# Designing a minibinder against ribosome-binding factor A

Target, bacterial ribosome-binding factor A: MTTRRQQKVSELIRNVISQLLIERGVHSTGIHGLITVTKVSMTPDLKWAKVYVSNMSSSEEQSQTIQALNEEKKMVQSTIGRELKLRFTPHVEFILDTSLDYSDRIDELLKGEKKNNE

Starting binder, 85 residues: MLSREERKLRKILLEKLSLAVDQFKREIKYLKKKGLLNEANKRKAKRQARKAYEFLVRRFGRNNPAYMQLIKQFYLRMKRIYDSQ

Two binder helices lie across the site. Helix 1 runs from the target's Tyr102, past Thr38 and Leu34, to the target helix bearing Ser18 and Ile22. Helix 2 meets the target loops around Gly33 and Met56, then reaches the target's acidic Asp101 and Asp104.

None of these binders has been made or tested, so every structure and binding outcome is a prediction. Each candidate is built on the running best, initially the starting binder, and compared with it.

## The Gly33 loop and the Ile22 helix

How would you characterise the binding outcome of Q48F, in helix 2?

Result: Predicted binding is impaired. Binder Gln48 rests against target Gly33, and phenylalanine does the same. In this setting, the larger ring may find too little extra surface to repay the loss of a polar amide.

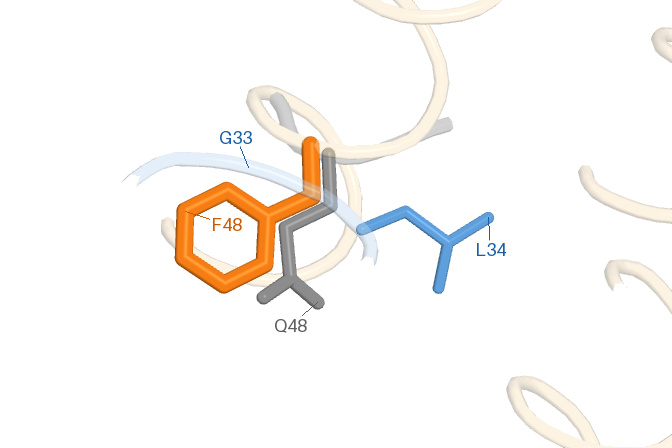
Q48F beside target Gly33 and Leu34, with the old side chain in gray, the new one in orange and target residues in blue. Here and below, any dashes link polar atoms that lie close in one sampled model; only those that persist from model to model count as bonds in the text.

If your budget covers only improvements, does R26E in helix 1 qualify?

Result: It doesn't; predicted binding drops sharply. Binder Arg26 only grazes target Asn15, Ser18, Gln19 and Ile22, and glutamate keeps no lasting contact. Binder Gln23 also moves from target Ser18 and Ile22 to Thr36 and Val37. The reversed charge may suit this target helix poorly, since it carries glutamates of its own.

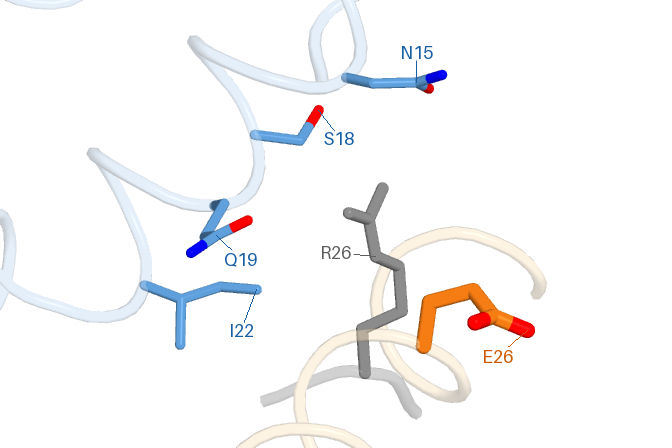
R26E with target Asn15, Ser18, Gln19 and Ile22.

What does F24I, in helix 1, do to binding?

Result: It leaves predicted binding about unchanged, and binder Phe24 stays. Both side chains lie against target Leu34, which suggests that this hydrophobic contact does not require an aromatic ring.

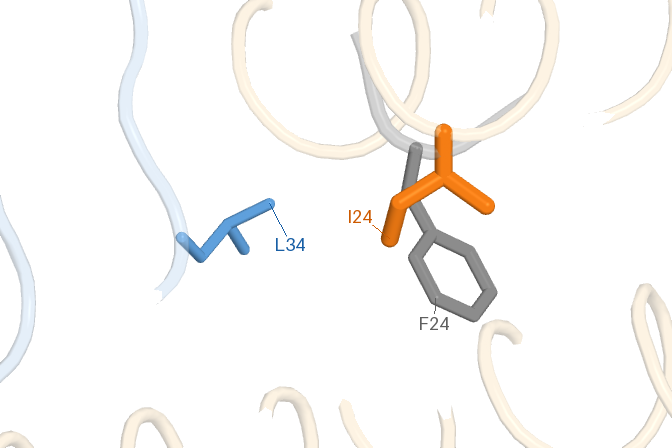
F24I beside target Leu34.

Would you tag the combination Q23N, R26A, E27T and R59S as better, worse or a tie?

Result: Worse, by prediction. The binder shifts, and its residues 23 and 27 both leave target Ile22: Asn23 hydrogen-bonds to target Arg14, and Thr27 meets target Ser18. In helix 2, serine cannot replace Arg59's salt bridges to target Asp101 and Asp104. All four side chains are shorter, but no single one can be blamed.

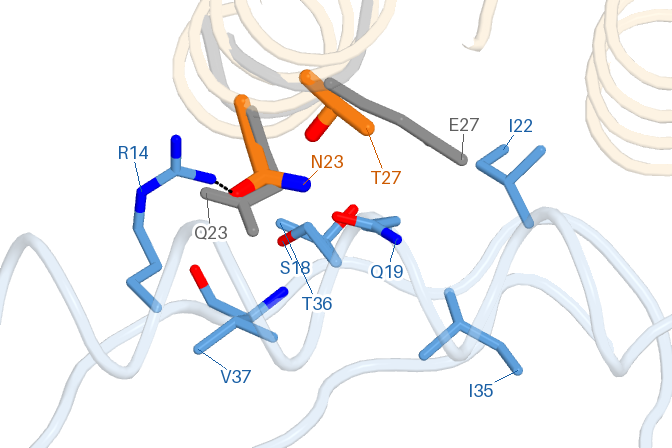
Q23N and E27T near target Arg14, Ser18, Ile22 and Thr36, with the old binder overlaid on the new pose.

If you tried L31A in helix 1, what would you anticipate?

Result: A predicted improvement, and L31A enters the running best. Binder Leu31 only brushes target Val26, and alanine only brushes Ile22. The binder repositions, however, and its Gln23 trades a hydrogen bond to the target backbone at Ser18 for bonds at Ile35 and Val37. The smaller side chain may help indirectly, by letting the helix settle differently.

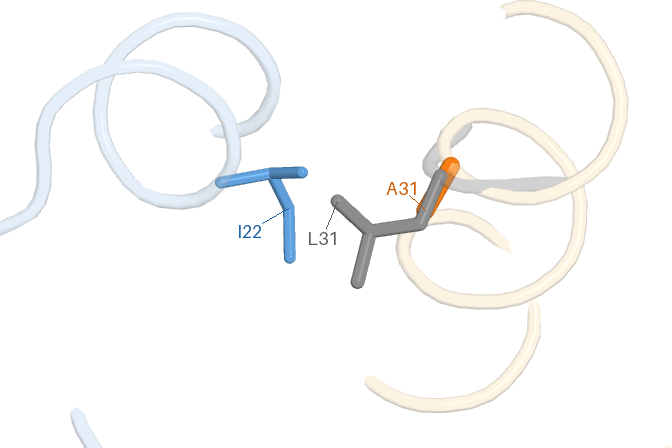
L31A near target Ile22, with the old binder overlaid on the new pose.

Is Q48E predicted to improve on the running best?

Result: No, it is a step backward. Binder Gln48 now touches target Gly33 and Leu34 and hydrogen-bonds to the Gly33 backbone. Glutamate keeps the Gly33 contacts but loses Leu34, while binder Arg47 lets go of target His32. A negative charge may be costly beside this partly nonpolar loop.

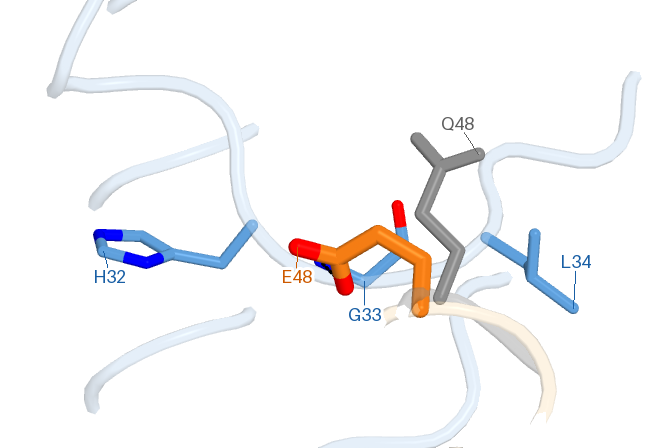
Q48E with target His32, Gly33 and Leu34.

## From the Ile22 helix to Met56 and Leu100

How would you characterise the effect of Q23R, Y30F and F60Y together?

Result: Predicted binding is severely impaired. In a shifted pose, binder Arg23 keeps the bond to target Ile35 but not Val37. Binder Phe30 lacks the hydroxyl for bonding to target Glu23, and Tyr60, in helix 2, keeps target Leu100 but loses Tyr102. Contacts with target His32 and Gly33 also go, so the damage may have several sources.

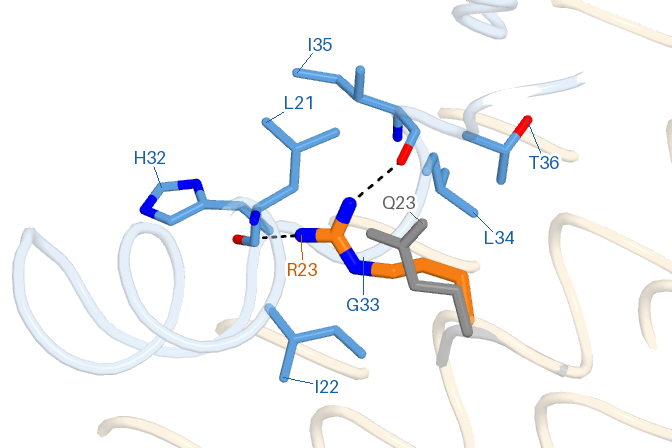
Q23R near target Leu21, Ile22, Ile35 and Thr36, with the old binder overlaid on the new pose.

With funds only for tighter binders, would a candidate carrying L17V, Y30N and K51E qualify?

Result: It wouldn't; computed binding falls steeply. In helix 1, the shorter Val17 no longer reaches target Met56, and Asn30 gives up tyrosine's contacts with target Gln19 and Glu23. In helix 2, Lys51's salt bridge to target Glu61 disappears as the two become like charges. Any of these could contribute.

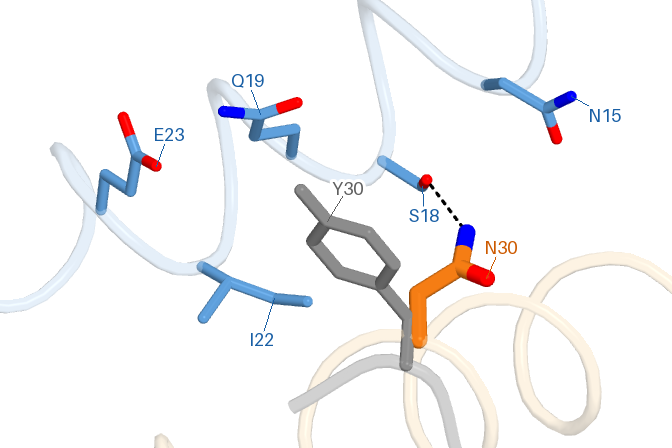
Y30N with target Asn15, Gln19, Ile22 and Glu23.

What do K16N, F55Y, R59K and N63I do to binding?

Result: They enhance predicted binding, and all four join the running best. Binder Asn16 replaces a salt bridge to target Asp97 with hydrogen bonds to Ser54 and Ser99, good partners for a short amide. Binder Ile63 brings nonpolar surface to target Ser103 and Ile106, where asparagine had no stable contact. Binder Tyr55 stays against target Met56 and Ser57, and binder Lys59 pairs with target Asp104 as well as Asp101. The credit belongs to the set.

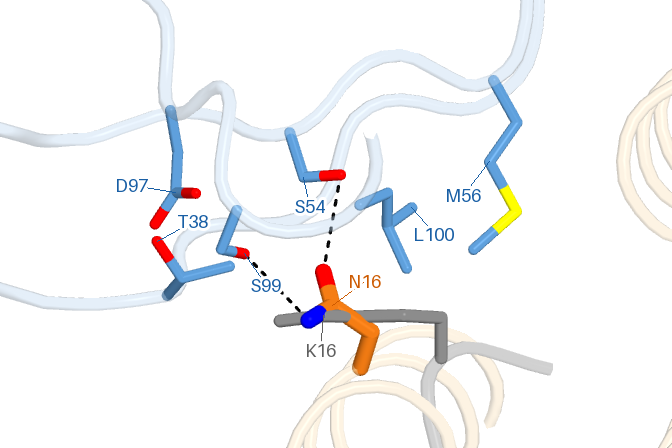
K16N with target Ser54, Asp97, Ser99 and Leu100.

Better, worse or tie: which tag fits E5V with Y55H and L56A?

Result: Far worse, as computed. No reliable bound arrangement emerges, so only the old contacts offer clues. Binder Glu5 hydrogen-bonds to target Tyr102, while binder Tyr55 and Leu56 both cover target Met56. Losing that bond and shrinking the cover over a hydrophobic methionine plausibly weakens two areas at once.

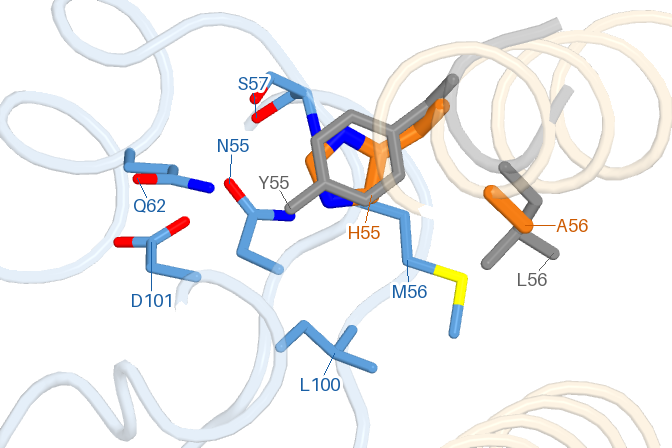
Y55H and L56A near target Met56, Ser57 and Leu100, with the candidate placed on the earlier pose.

What would you anticipate from Y30F, A52V and K59P?

Result: A large predicted decline. The binder moves, and its Pro59 makes neither of lysine's salt bridges. Proline also lacks the backbone NH that helps hold a helix together. Binder Phe30 loses the hydrogen bond to target Glu23, whereas binder Val52 keeps alanine's partners, target Leu34 and Met56. Proline is a likely culprit, though this candidate does not isolate it.

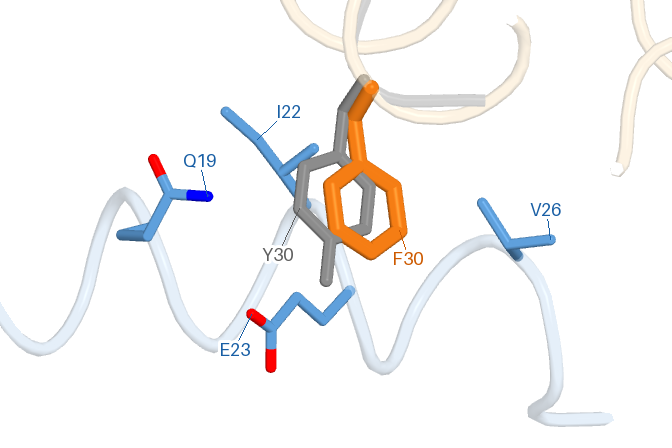
Y30F near target Gln19, Ile22, Glu23 and Val26, with the old binder overlaid on the new pose.

## The Tyr102 helix and the surface around Leu34

Is L9Q, early in helix 1, predicted to be an improvement on the running best?

Result: No, it loses ground. Binder Leu9 nestles against target Tyr102, Ser103 and Ile106. Glutamine loses Ser103, and neighbouring binder Ile12 comes away from target Leu100. A polar amide seems a poorer match for this largely hydrophobic face.

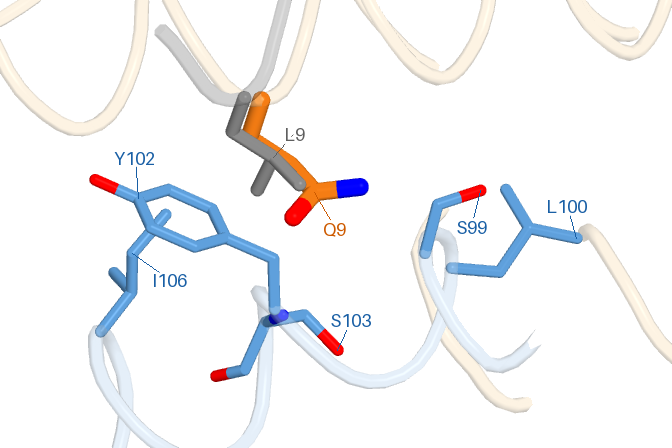
L9Q with target Leu100, Tyr102, Ser103 and Ile106.

How would you characterise binding after L2M, L17M, R26K and E27Q, all in helix 1?

Result: It is predicted to be impaired. Neither methionine holds on to the target. Binder Lys26 touches target Ile22 but loses arginine's salt bridge to Glu11 and hydrogen bond to Asn15. Binder Gln27 moves from target Ser18 and Leu21 to Ile22 and Gly25. Even conservative mutations can rearrange a polar network.

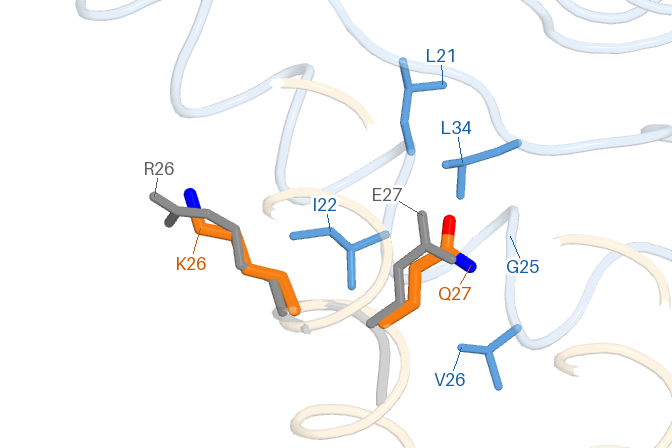
E27Q and R26K near target Leu21, Ile22 and Gly25, with the old binder overlaid on the new pose.

If only gains are worth paying for, does the set K8M, Q48N and K59F qualify?

Result: It doesn't; predicted binding is flat. Binder Asn48 adds a hydrogen bond to the target's Gly33 backbone and contact with Leu34. Meanwhile binder Met8 leaves target Tyr102, and binder Phe59 forfeits both salt bridges. Gains and losses may cancel, and those salt bridges appear dispensable in this combination.

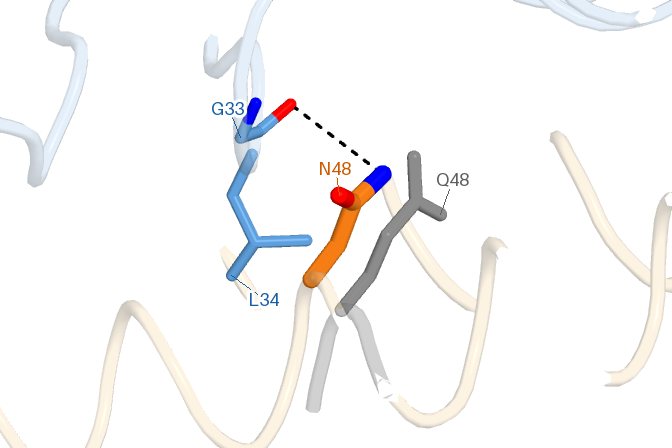
Q48N beside target Gly33 and Leu34.

What do A20E, E27W and Q48F do to binding?

Result: They enhance modelled binding, and all three are carried forward. Binder Glu20 spans a gap that alanine scarcely crosses, lying against target Leu34 and Met56 and hydrogen-bonding to Thr36. Binder Trp27 exchanges target Ser18 and Leu21 for Ile22, Gly25, Val26 and Leu34, a nonpolar patch suited to its broad ring. Binder Phe48 reaches target Ile31 and Leu34 as well as Gly33.

Q48F alone is unfavorable in the starting binder. Here its new surroundings may suit it better, or the other two mutations may outweigh its cost.

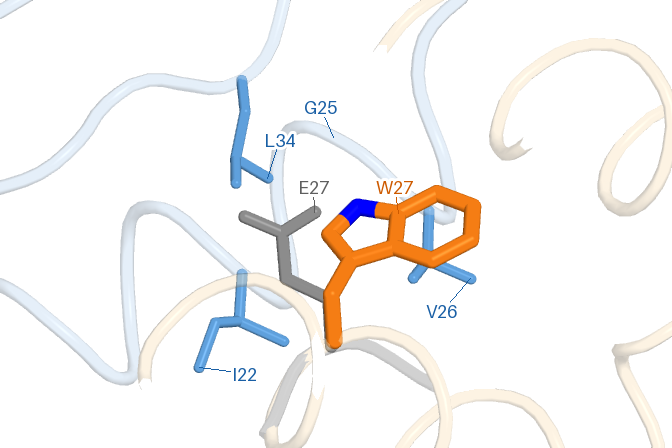
E27W near target Ile22, Gly25, Val26 and Leu34, with the old binder overlaid on the new pose.

## Along the target from Leu100 to Leu110

Would you tag K59P alone as better, worse or a tie?

Result: Far worse in the prediction, with no dependable placement on the target. Binder Lys59 pairs with target Asp101 and Asp104 and makes a backbone hydrogen bond to Ser103. Because the earlier Phe59 candidate loses the salt bridges and still ties, distortion of helix 2 is a likelier cause than lost charge alone.

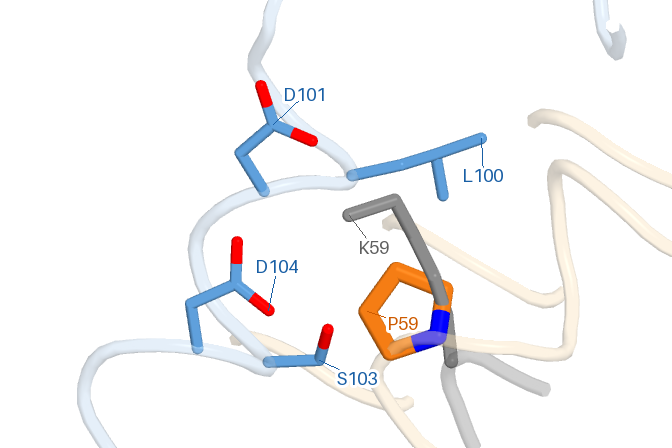
K59P near target Asp101, Ser103 and Asp104, with the candidate placed on the earlier pose.

What would you expect if you tried L2Q, at the start of helix 1?

Result: Essentially no predicted change, so the running best stands. Binder Leu2 touches target Leu110, while glutamine merely skims Glu113. This peripheral contact appears to contribute little.

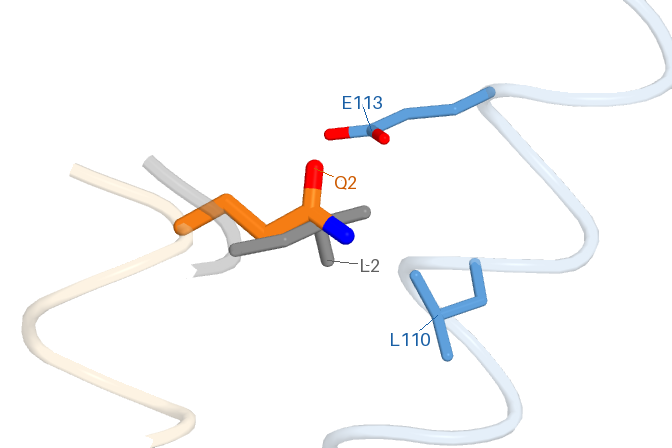
L2Q with target Leu110 and Glu113.

Are E5R, L9N and I12R together predicted to improve on the running best?

Result: No, they are a large step backward, and the bound position becomes uncertain. Between them, binder Glu5, Leu9 and Ile12 cover target Leu100, Tyr102 and Ile106. Putting polar and charged groups in place of two hydrophobic side chains, while reversing a nearby charge, probably disrupts that packing.

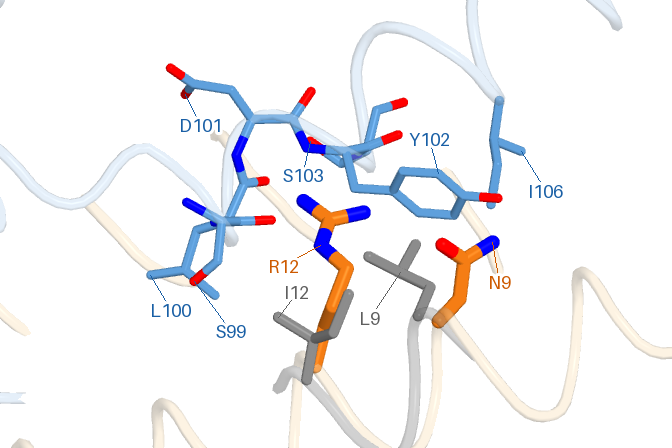
I12R and L9N near target Leu100, Tyr102 and Ile106, with the candidate placed on the earlier pose.

How would you characterise the outcome of L2M alone?

Result: Predicted binding is about unchanged, and the mutation is not kept. Binder Met2 loses target Leu110, and binder Glu5 loses its hydrogen bond to target Tyr102. Neither contact seems essential.

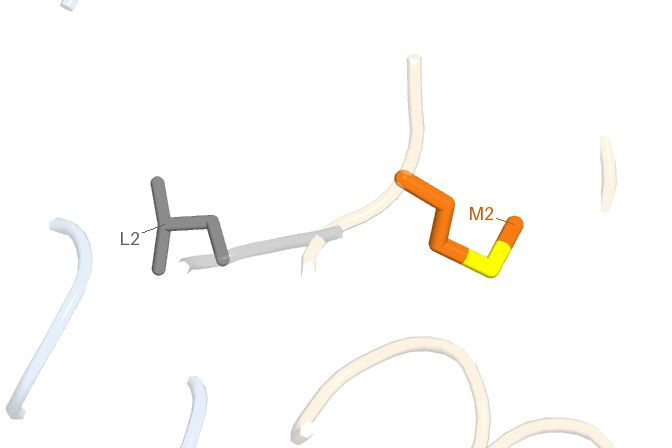
Close-up of L2M on the binder.

## The whole interface

The overall best design carries K16N, A20E, E27W, L31A, Q48F, F55Y, R59K and N63I, and is predicted to bind far better than the starting binder.

Its sequence: MLSREERKLRKILLENLSLEVDQFKRWIKYAKKKGLLNEANKRKAKRFARKAYEYLVRKFGRINPAYMQLIKQFYLRMKRIYDSQ

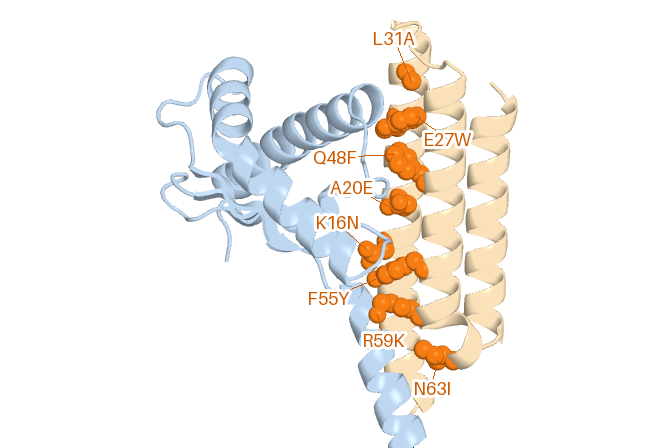
The final complex, with the target in pale blue, the binder in pale orange and side chains that differ from the start as orange spheres.

The predictions favor nonpolar cover over three parts of this target. Binder Leu9, Ile12 and Phe60 meet the target's Leu100–Ile106 helix, with binder Ile63 alongside. Binder Phe24, Trp27, Tyr30 and Phe48 cover the surface around target Ile22, Val26 and Leu34. Binder Ala52, Tyr55 and Leu56 surround target Met56. Single mutations support leucine over glutamine at binder position 9 and a small alanine at 31, and show latitude at 2 and 24. The aromatic rings at 27 and 48 have support only together with Glu20.

Around these patches, the favored design matches polar partners: binder Asn16 with target Ser99, binder Glu20 with target Thr36, binder Gln23 and Lys44 with the target backbone, binder Lys51 with target Glu61, and binder Lys59 with target Asp101 and Asp104. Their individual worth is less certain.

On the binder, the predictions argue against proline at 59, glutamate at 26 or 48, and combinations that strip hydrophobic side chains from 9 and 12 or shrink those at 55 and 56.